Side-chain changes in a minibinder against a Treponema MerR family regulator

The target was a MerR family transcriptional regulator from Treponema, possibly a single domain of the protein. Its binding site spanned several helices, a strand and adjoining loops. The binder was a 66-residue design with two helices facing this site. No binder was made or assayed, and all structures and outcomes were computed.

Target sequence: MEKNYYNINELAVISGFTTRSLRNFISMGHLKGEKIDGIWQFTPEEIGAFLSNPNVVPGIKSKANAVVYDFMADTEKKTNRICSILDFVMEDDEAGELSEYFCNAMNNCADAVLKYEKHGKNTRIIISGPEDFVMDSINGWYKKE

Starting binder, the first working design: QEELRQLKQELKKIRNIIAILLSEFVNSGNPEEKKKALKAIIKLGKEFIKIREEYEKVKKEAEKQQ

Here is the predicted structure of the unmutated complex.
Amino acid sequence: MEKNYYNINELAVISGFTTRSLRNFISMGHLKGEKIDGIWQFTPEEIGAFLSNPNVVPGIKSKANAVVYDFMADTEKKTNRICSILDFVMEDDEAGELSEYFCNAMNNCADAVLKYEKHGKNTRIIISGPEDFVMDSINGWYKKE
Amino acid sequence: QEELRQLKQELKKIRNIIAILLSEFVNSGNPEEKKKALKAIIKLGKEFIKIREEYEKVKKEAEKQQ
Repeated sequence: MEKNYYNINELAVISGFTTRSLRNFISMGHLKGEKIDGIWQFTPEEIGAFLSNPNVVPGIKSKANAVVYDFMADTEKKTNRICSILDFVMEDDEAGELSEYFCNAMNNCADAVLKYEKHGKNTRIIISGPEDFVMDSINGWYKKE
Repeated sequence: QEELRQLKQELKKIRNIIAILLSEFVNSGNPEEKKKALKAIIKLGKEFIKIREEYEKVKKEAEKQQ
């Protein structure tokens, strides 16, 4: 295992939380690390424990819903856009193919957001962006069957 | 410039992959799958930061040429 330590800005990239939220998690005892010369440092093990913490996990899961809420809250769109929630019932290997497909599709549009959730056999894709991109991405998945 | 656009697009791609892996990590009941996902998340986090540093370097050079 490498001897890499992560600072709070790097953990923000990994977790999707702001540095303010991460400092709050430290204060609450949910994120463990060591402060050296005023700089928080975290090991991979501490990061894993943080991301598995029952008090943290709900915040991680709720971030996918923000895409839908932001789409609905934007009432001044300048062009046609689609936000699609696709729920599939599938096994883990097929879910892996689905996520890989949509992740690769994102290369075709910088102005799009993709979120992925899995709960047992239920796999959810949320894809939001320009209407042609979203339609082409969804159609491409079904064309591959 | 085209190089800045490509770097920013790659940053967005990596962040999306990290988010996918993070969802798999938190929802998996299999310790070996969680371990693999965490390892991948950490590796991609390092890659993200490396590309972000390149993005800032190219952006700074482009500002000197205006």

Trial 1 introduced p.Asn16Phe in the binder's first helix, where the asparagine only grazed target Met106 and Leu114. The change was predicted to be neutral and was not kept. Phenylalanine packed against target Ser99, Cys103, Leu114 and Tyr116, but binder Ser23 and Glu24 lost contacts with Tyr116, and Leu22 with target Ser15. These losses may have cancelled the gain.

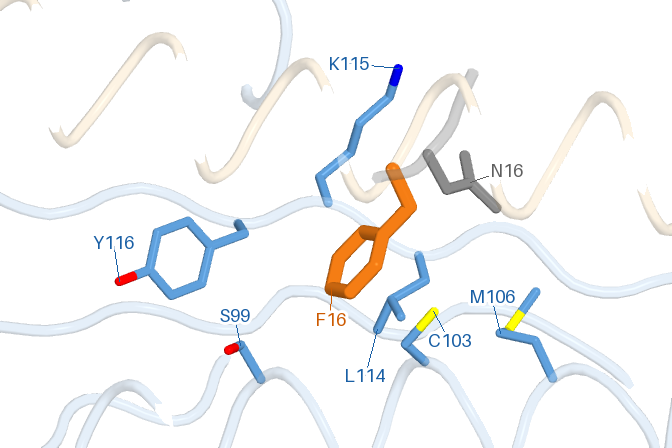
The p.Asn16Phe change near target Ser99, Cys103, Leu114 and Tyr116, with the old side chain gray, the new one orange and target residues blue. Each close-up shows one of several predicted models, with close polar atoms joined by dashes; the description keeps to bonds found in a majority of the models.

Trial 2 made p.Asn27Asp farther along that helix. Asparagine hydrogen-bonded to target Lys61 and the Lys118 backbone, and rested against Lys118 and His119. Predicted to be beneficial, the change entered the working design. Aspartate kept the packing without either hydrogen bond, so the advantage probably came from placing a negative charge near two target lysines.

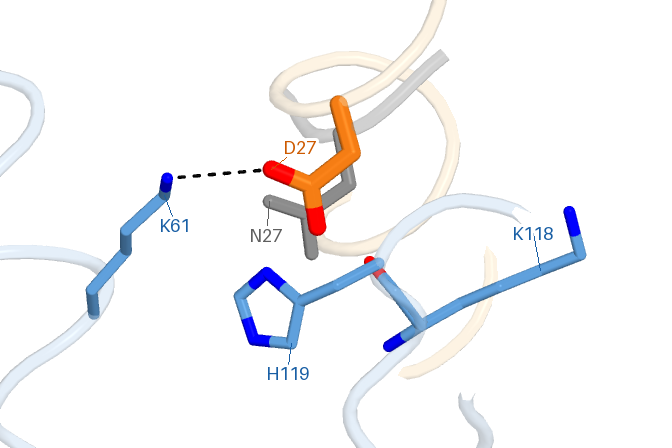
The p.Asn27Asp change beside target Lys61, Lys118 and His119.

In trial 3, p.Ala19Gln replaced a first-helix alanine that had no stable contact with the target. This was predicted to be beneficial and was carried forward. Glutamine lay against target Lys115 and Tyr116 and hydrogen-bonded to the Tyr116 backbone. Its length and amide group apparently let it reach a polar partner on the strand that alanine could not use.

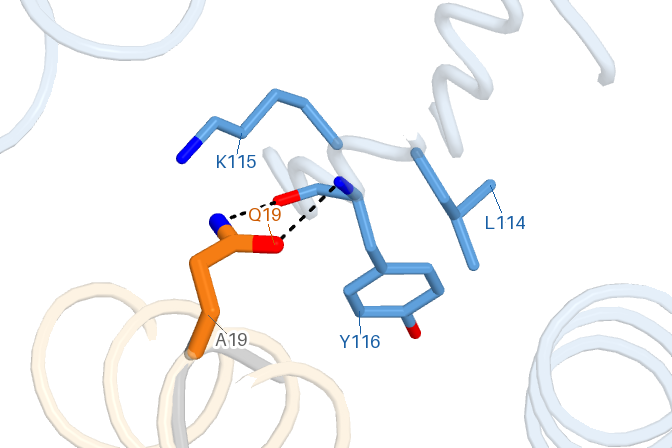
The p.Ala19Gln change beside target Leu114, Lys115 and Tyr116.

Trial 4 applied p.Gln19Leu to the glutamine that now engaged target Lys115 and Tyr116. The substitution was predicted to be strongly deleterious, and Gln19 stayed. Leucine merely brushed Lys115, while binder Lys12 lost two backbone hydrogen bonds and Ile20 left target Ser99. New polar contacts from binder Ser23 and Asp27 did not compensate. A branched, nonpolar side chain probably sat poorly against the polar strand backbone and shifted the helix.

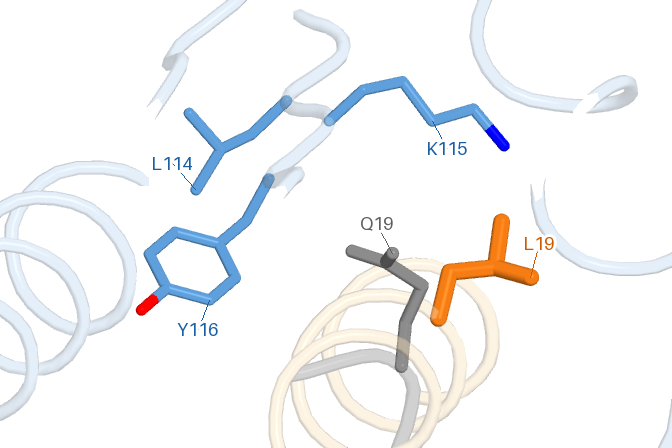
The p.Gln19Leu change beside target Leu114, Lys115 and Tyr116.

Trial 5 examined p.Phe25Leu in the first helix, where the ring packed against target Gly48 and Leu51. It was predicted to be deleterious and was dropped. Leucine made only marginal contact with target Leu51 and Ser52. Glycine leaves an open patch on a helix surface, which a broad ring may cover better than a smaller aliphatic group.

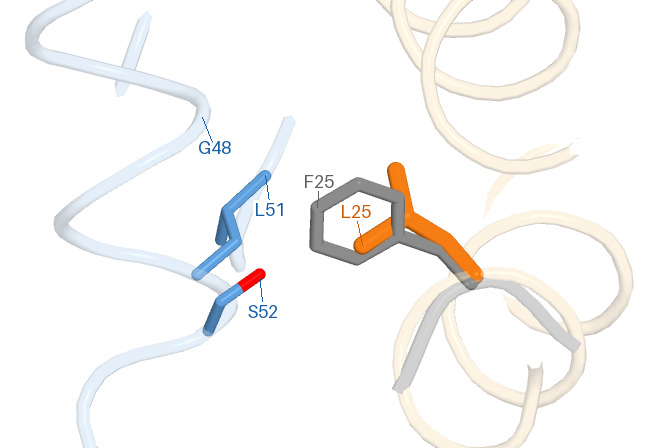
The p.Phe25Leu change facing target Gly48, Leu51 and Ser52.

Trial 6 combined p.Ile20Met + p.Leu38Phe. Ile20, in the first helix, touched target Ser99, Cys103 and Tyr116, and Leu38, in the second, touched target Gly48. The pair was predicted to be strongly deleterious and was discarded. Phe38 reached target Pro44, Ile47, Gly48 and Leu51, and binder Asp27 paired with target Lys61. However, Met20 lost Cys103, binder Glu24 lost Tyr116, and Lys12 lost a backbone hydrogen bond. The larger ring may have displaced the binder, but neither change was tested alone.

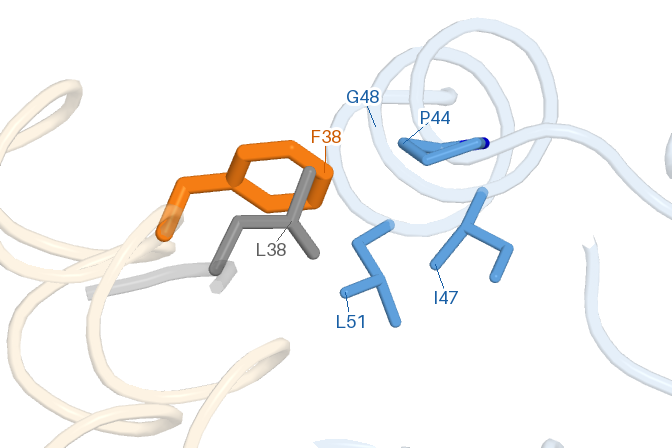
The p.Leu38Phe change facing target Pro44, Ile47, Gly48 and Leu51.

Trial 7 tested p.Arg15Ile at a first-helix position that scarcely reached target Val13. The effect was predicted to be neutral, and arginine remained. Isoleucine made the same faint contact, suggesting that this position contributed little with either a charged or a nonpolar side chain.

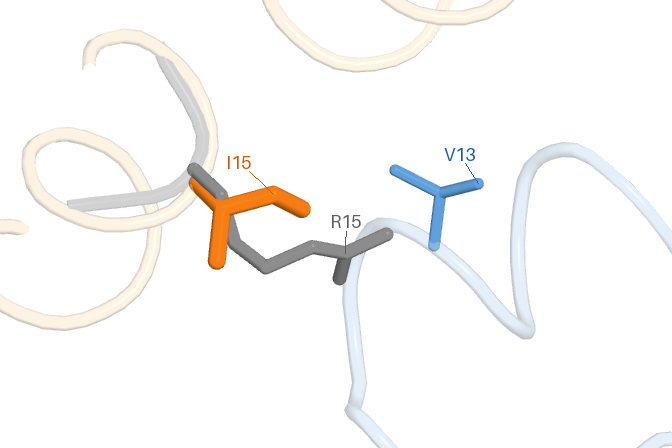
The p.Arg15Ile change near target Val13.

In trial 8, p.Phe25His replaced the ring lying over target Gly48 and Leu51. This change was predicted to be deleterious and was not adopted. Histidine held on to Leu51 but no longer covered Gly48. Together with the leucine result, this suggested that the patch favored a side chain both large and hydrophobic.

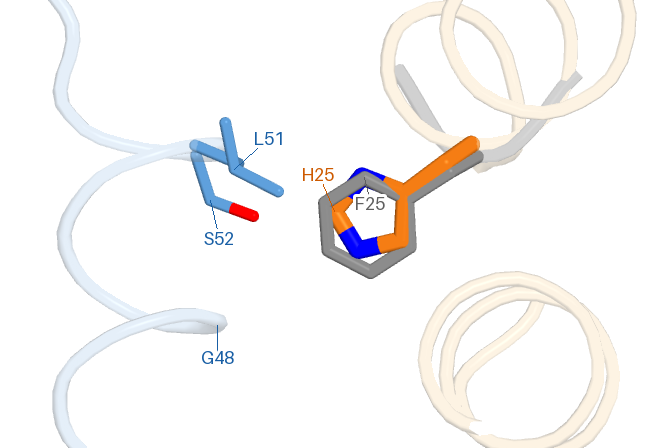
The p.Phe25His change facing target Gly48, Leu51 and Ser52.

Trial 9 brought p.Ile42Leu + p.Ile49Met into the second helix. Ile42 contacted target Tyr6, Ile14 and Pro44, while Ile49 contacted target Glu10 and Val13. The combination was predicted to be beneficial, and both changes joined the working design. Leu42 exchanged Ile14 for target Ile47, and Met49 lay along target Asn9 and Glu10. Binder Lys46 gained contacts with the target's Tyr5 backbone and Glu10, and Val26 gained one with Lys61. Removing two beta-branched side chains may have let the helix settle more closely, although their separate contributions were unresolved.

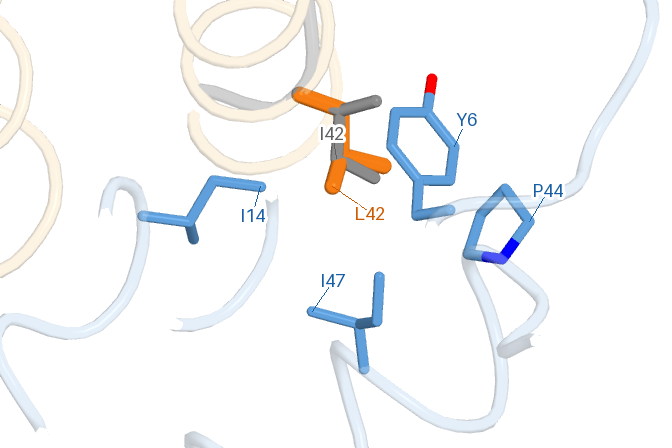
The p.Ile42Leu change among target Tyr6, Ile14, Pro44 and Ile47.

Trial 10 made p.Met49Ser, shortening the side chain that lay along target Asn9 and Glu10. The result was predicted to be neutral, so methionine stayed. Serine lost Asn9 but touched and hydrogen-bonded to Glu10. A small polar residue apparently served as well as a long nonpolar one at this polar patch.

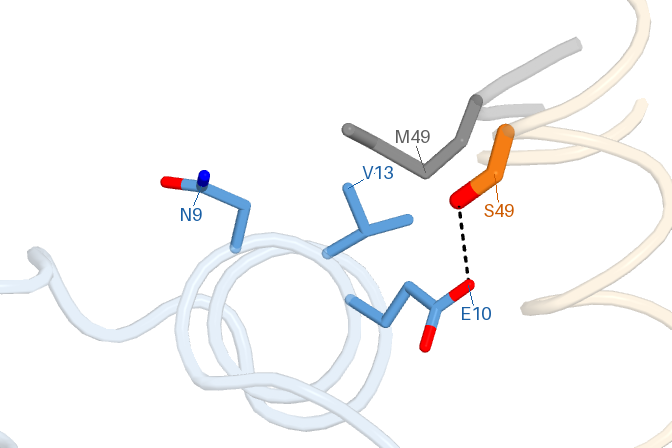
The p.Met49Ser change near target Asn9, Glu10 and Val13.

Trial 11 paired p.Lys13Trp + p.Gly45Met. Lys13, in the first helix, skimmed target Cys103, Asn104 and Asn107, and Gly45, in the second, was barely in reach of target Ile14. Together they were predicted to be neutral, and neither was retained. Tryptophan remained as peripheral as lysine. Met45 packed against target Tyr6, Glu10, Val13 and Ile14, but binder Leu38 lost target Gly48 and Leu42 lost Ile47, perhaps offsetting the added packing. Binder Glu33 also moved away from the like-charged target Asp92.

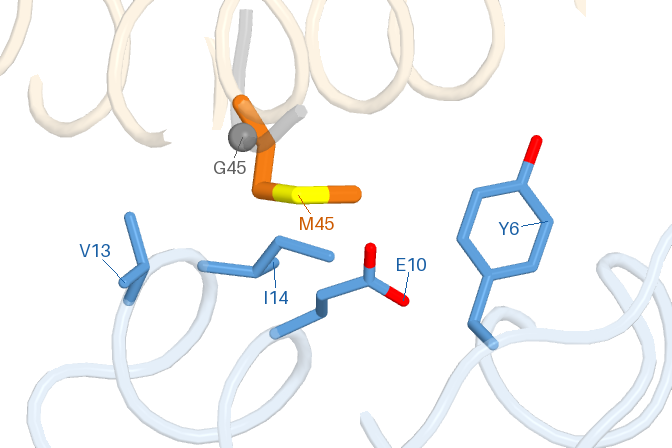
The p.Gly45Met change facing target Tyr6, Glu10, Val13 and Ile14.

Trial 12 applied p.Asn16Phe to the current working design, where asparagine lightly touched target Cys103, Met106 and Leu114. The change was predicted to be deleterious and was rejected. The ring made the same contacts as in trial 1, and binder Asp27 gained a salt bridge to target Lys61. Binder Ile20, however, lost target Cys103, and Glu24 lost both its packing and its hydrogen bond with Tyr116. The ring seemed to disrupt its neighbors in both trials, possibly at greater cost once Gln19 also engaged Tyr116.

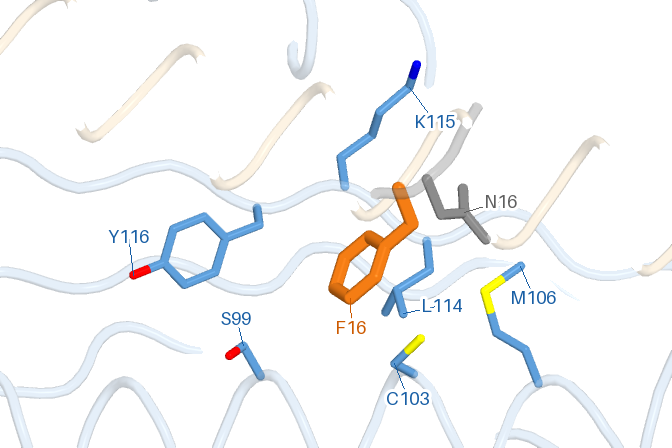
The p.Asn16Phe change near target Ser99, Cys103, Leu114 and Tyr116.

In trial 13, p.Ile17Arg replaced a first-helix residue resting on target Cys103. It was predicted to be neutral and was not carried forward. Arginine preserved that contact and added a salt bridge to target Glu100. Such ion pairs often yield little when exposed, because water already stabilizes both charges.

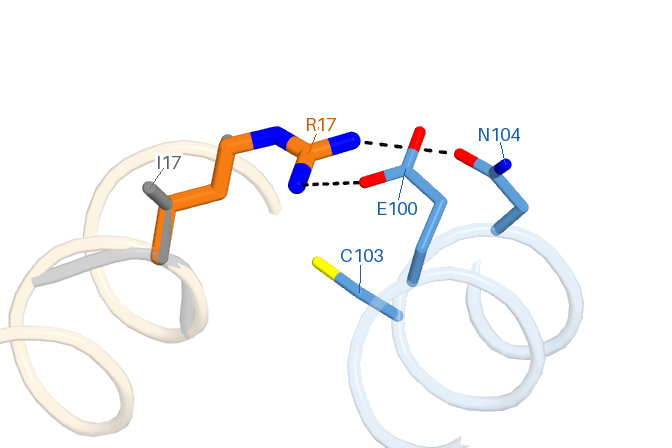
The p.Ile17Arg change near target Glu100, Cys103 and Asn104.

Trial 14 tested p.Ile17Arg + p.Val26Leu, both in the first helix. Ile17 touched target Cys103, and Val26 sat against target Val57, Ile60 and Lys61. This pair was predicted to be neutral, leaving the working design unchanged. Arg17 again reached Glu100, whereas Leu26 kept only Lys61. Binder Leu22 lost target Ser15, and Glu24 lost its hydrogen bond to Tyr116. The contacts did not explain why these losses cost so little.

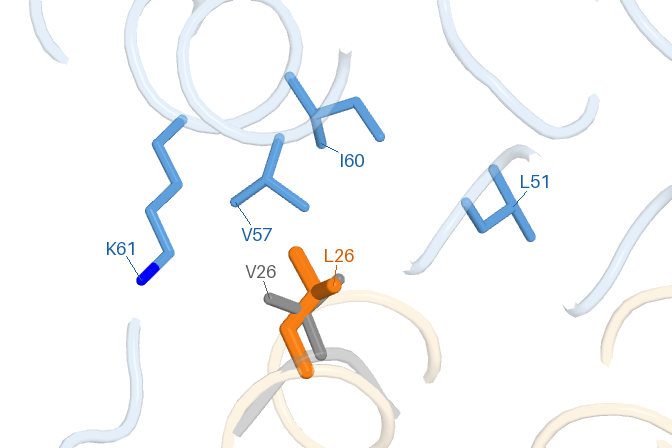
The p.Val26Leu change near target Leu51, Val57, Ile60 and Lys61.

Trial 15 introduced p.Gln9Ile early in the first helix, where glutamine hydrogen-bonded to the target's Asn107 backbone. The exchange was predicted to be neutral, and glutamine was kept. Isoleucine packed against Asn107 instead, suggesting that this outlying hydrogen bond was replaceable.

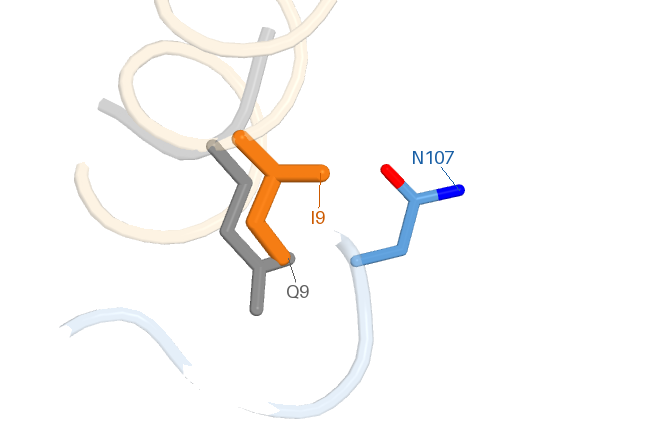
The p.Gln9Ile change beside target Asn107.

Trial 16 combined p.Lys13Gln + p.Val26Leu. The lysine loosely bordered target Cys103, Asn104 and Asn107, and the valine packed against target Val57, Ile60 and Lys61. Their joint effect was predicted to be neutral, and neither was adopted. Gln13 touched Cys103 and hydrogen-bonded to its backbone, binder Gln9 gained a bond to Asn107, and Glu33 drew away from target Asp92. Leu26 again kept only Lys61, with the same losses at binder Leu22 and Glu24 as in trial 14. Gains and losses may have balanced.

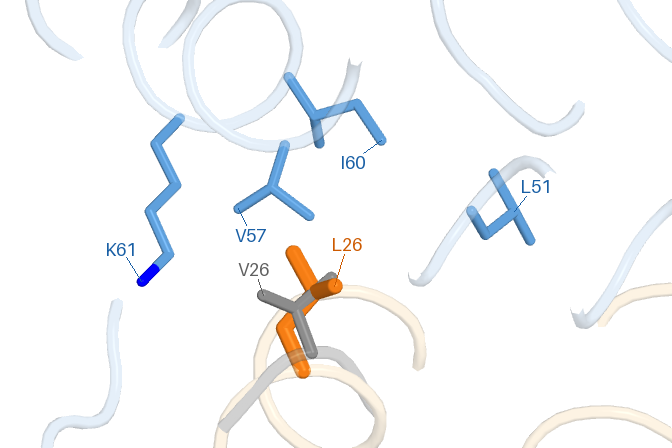
The p.Val26Leu change near target Leu51, Val57, Ile60 and Lys61.

Trial 17 made p.Lys13Thr at the lysine skirting target Cys103, Asn104 and Asn107. The change was predicted to be neutral and was not kept. Threonine hydrogen-bonded to Asn107, and binder Gln9 gained a bond to the same residue. Position 13 thus appeared tolerant, probably because it lay at the rim of the interface.

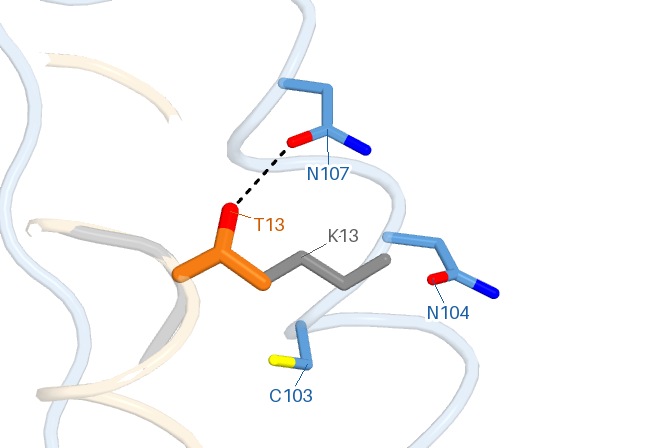
The p.Lys13Thr change near target Cys103, Asn104 and Asn107.

The best design overall was the one reached in trial 9, carrying p.Ala19Gln + p.Asn27Asp + p.Ile42Leu + p.Ile49Met. It was predicted to be far better than the starting binder, and its interface was modelled with confidence.

Final binder: QEELRQLKQELKKIRNIIQILLSEFVDSGNPEEKKKALKAILKLGKEFMKIREEYEKVKKEAEKQQ

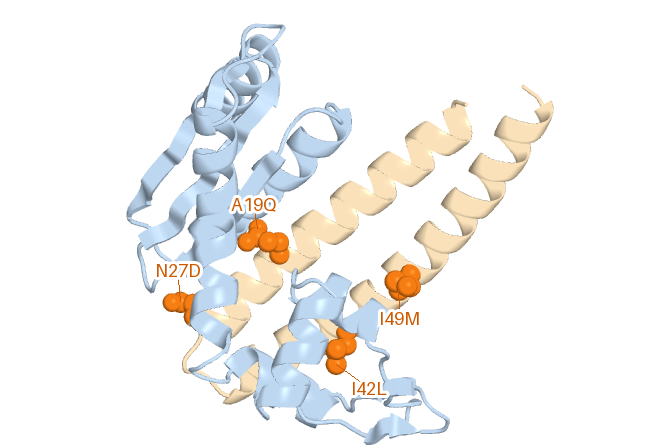
The whole final complex, with the target pale blue, the binder pale orange and side chains that differ from the start as orange spheres.

For this target, the predictions favored a first helix anchored by polar contacts. Binder Gln19 supplied an amide for the target's Tyr116 backbone, and Asp27 supplied a negative charge that paired with target Lys118 in the final model. Binder Lys12 bonded to the target backbone at Cys109, Ala110 and Ala112, and Glu24 bonded to Tyr116, although neither position was varied.

Nonpolar packing carried much of the remaining interface. The predictions favored phenylalanine at binder position 25, over target Leu51, and the combination of Leu42 and Met49 in the second helix, although serine did about as well at 49. Binder Ile18, Ile20, Leu22, Val26, Leu38, Ile41 and Phe48 completed this surface. Positions 9, 13, 15 and 17 accepted different chemistry without predicted gain.

The predictions argued against leucine at binder position 19, a smaller or more polar residue at 25, phenylalanine at 16, and methionine at 20 combined with phenylalanine at 38. Added bulk was not favored where its new contacts came at the expense of existing ones, particularly around target Tyr116.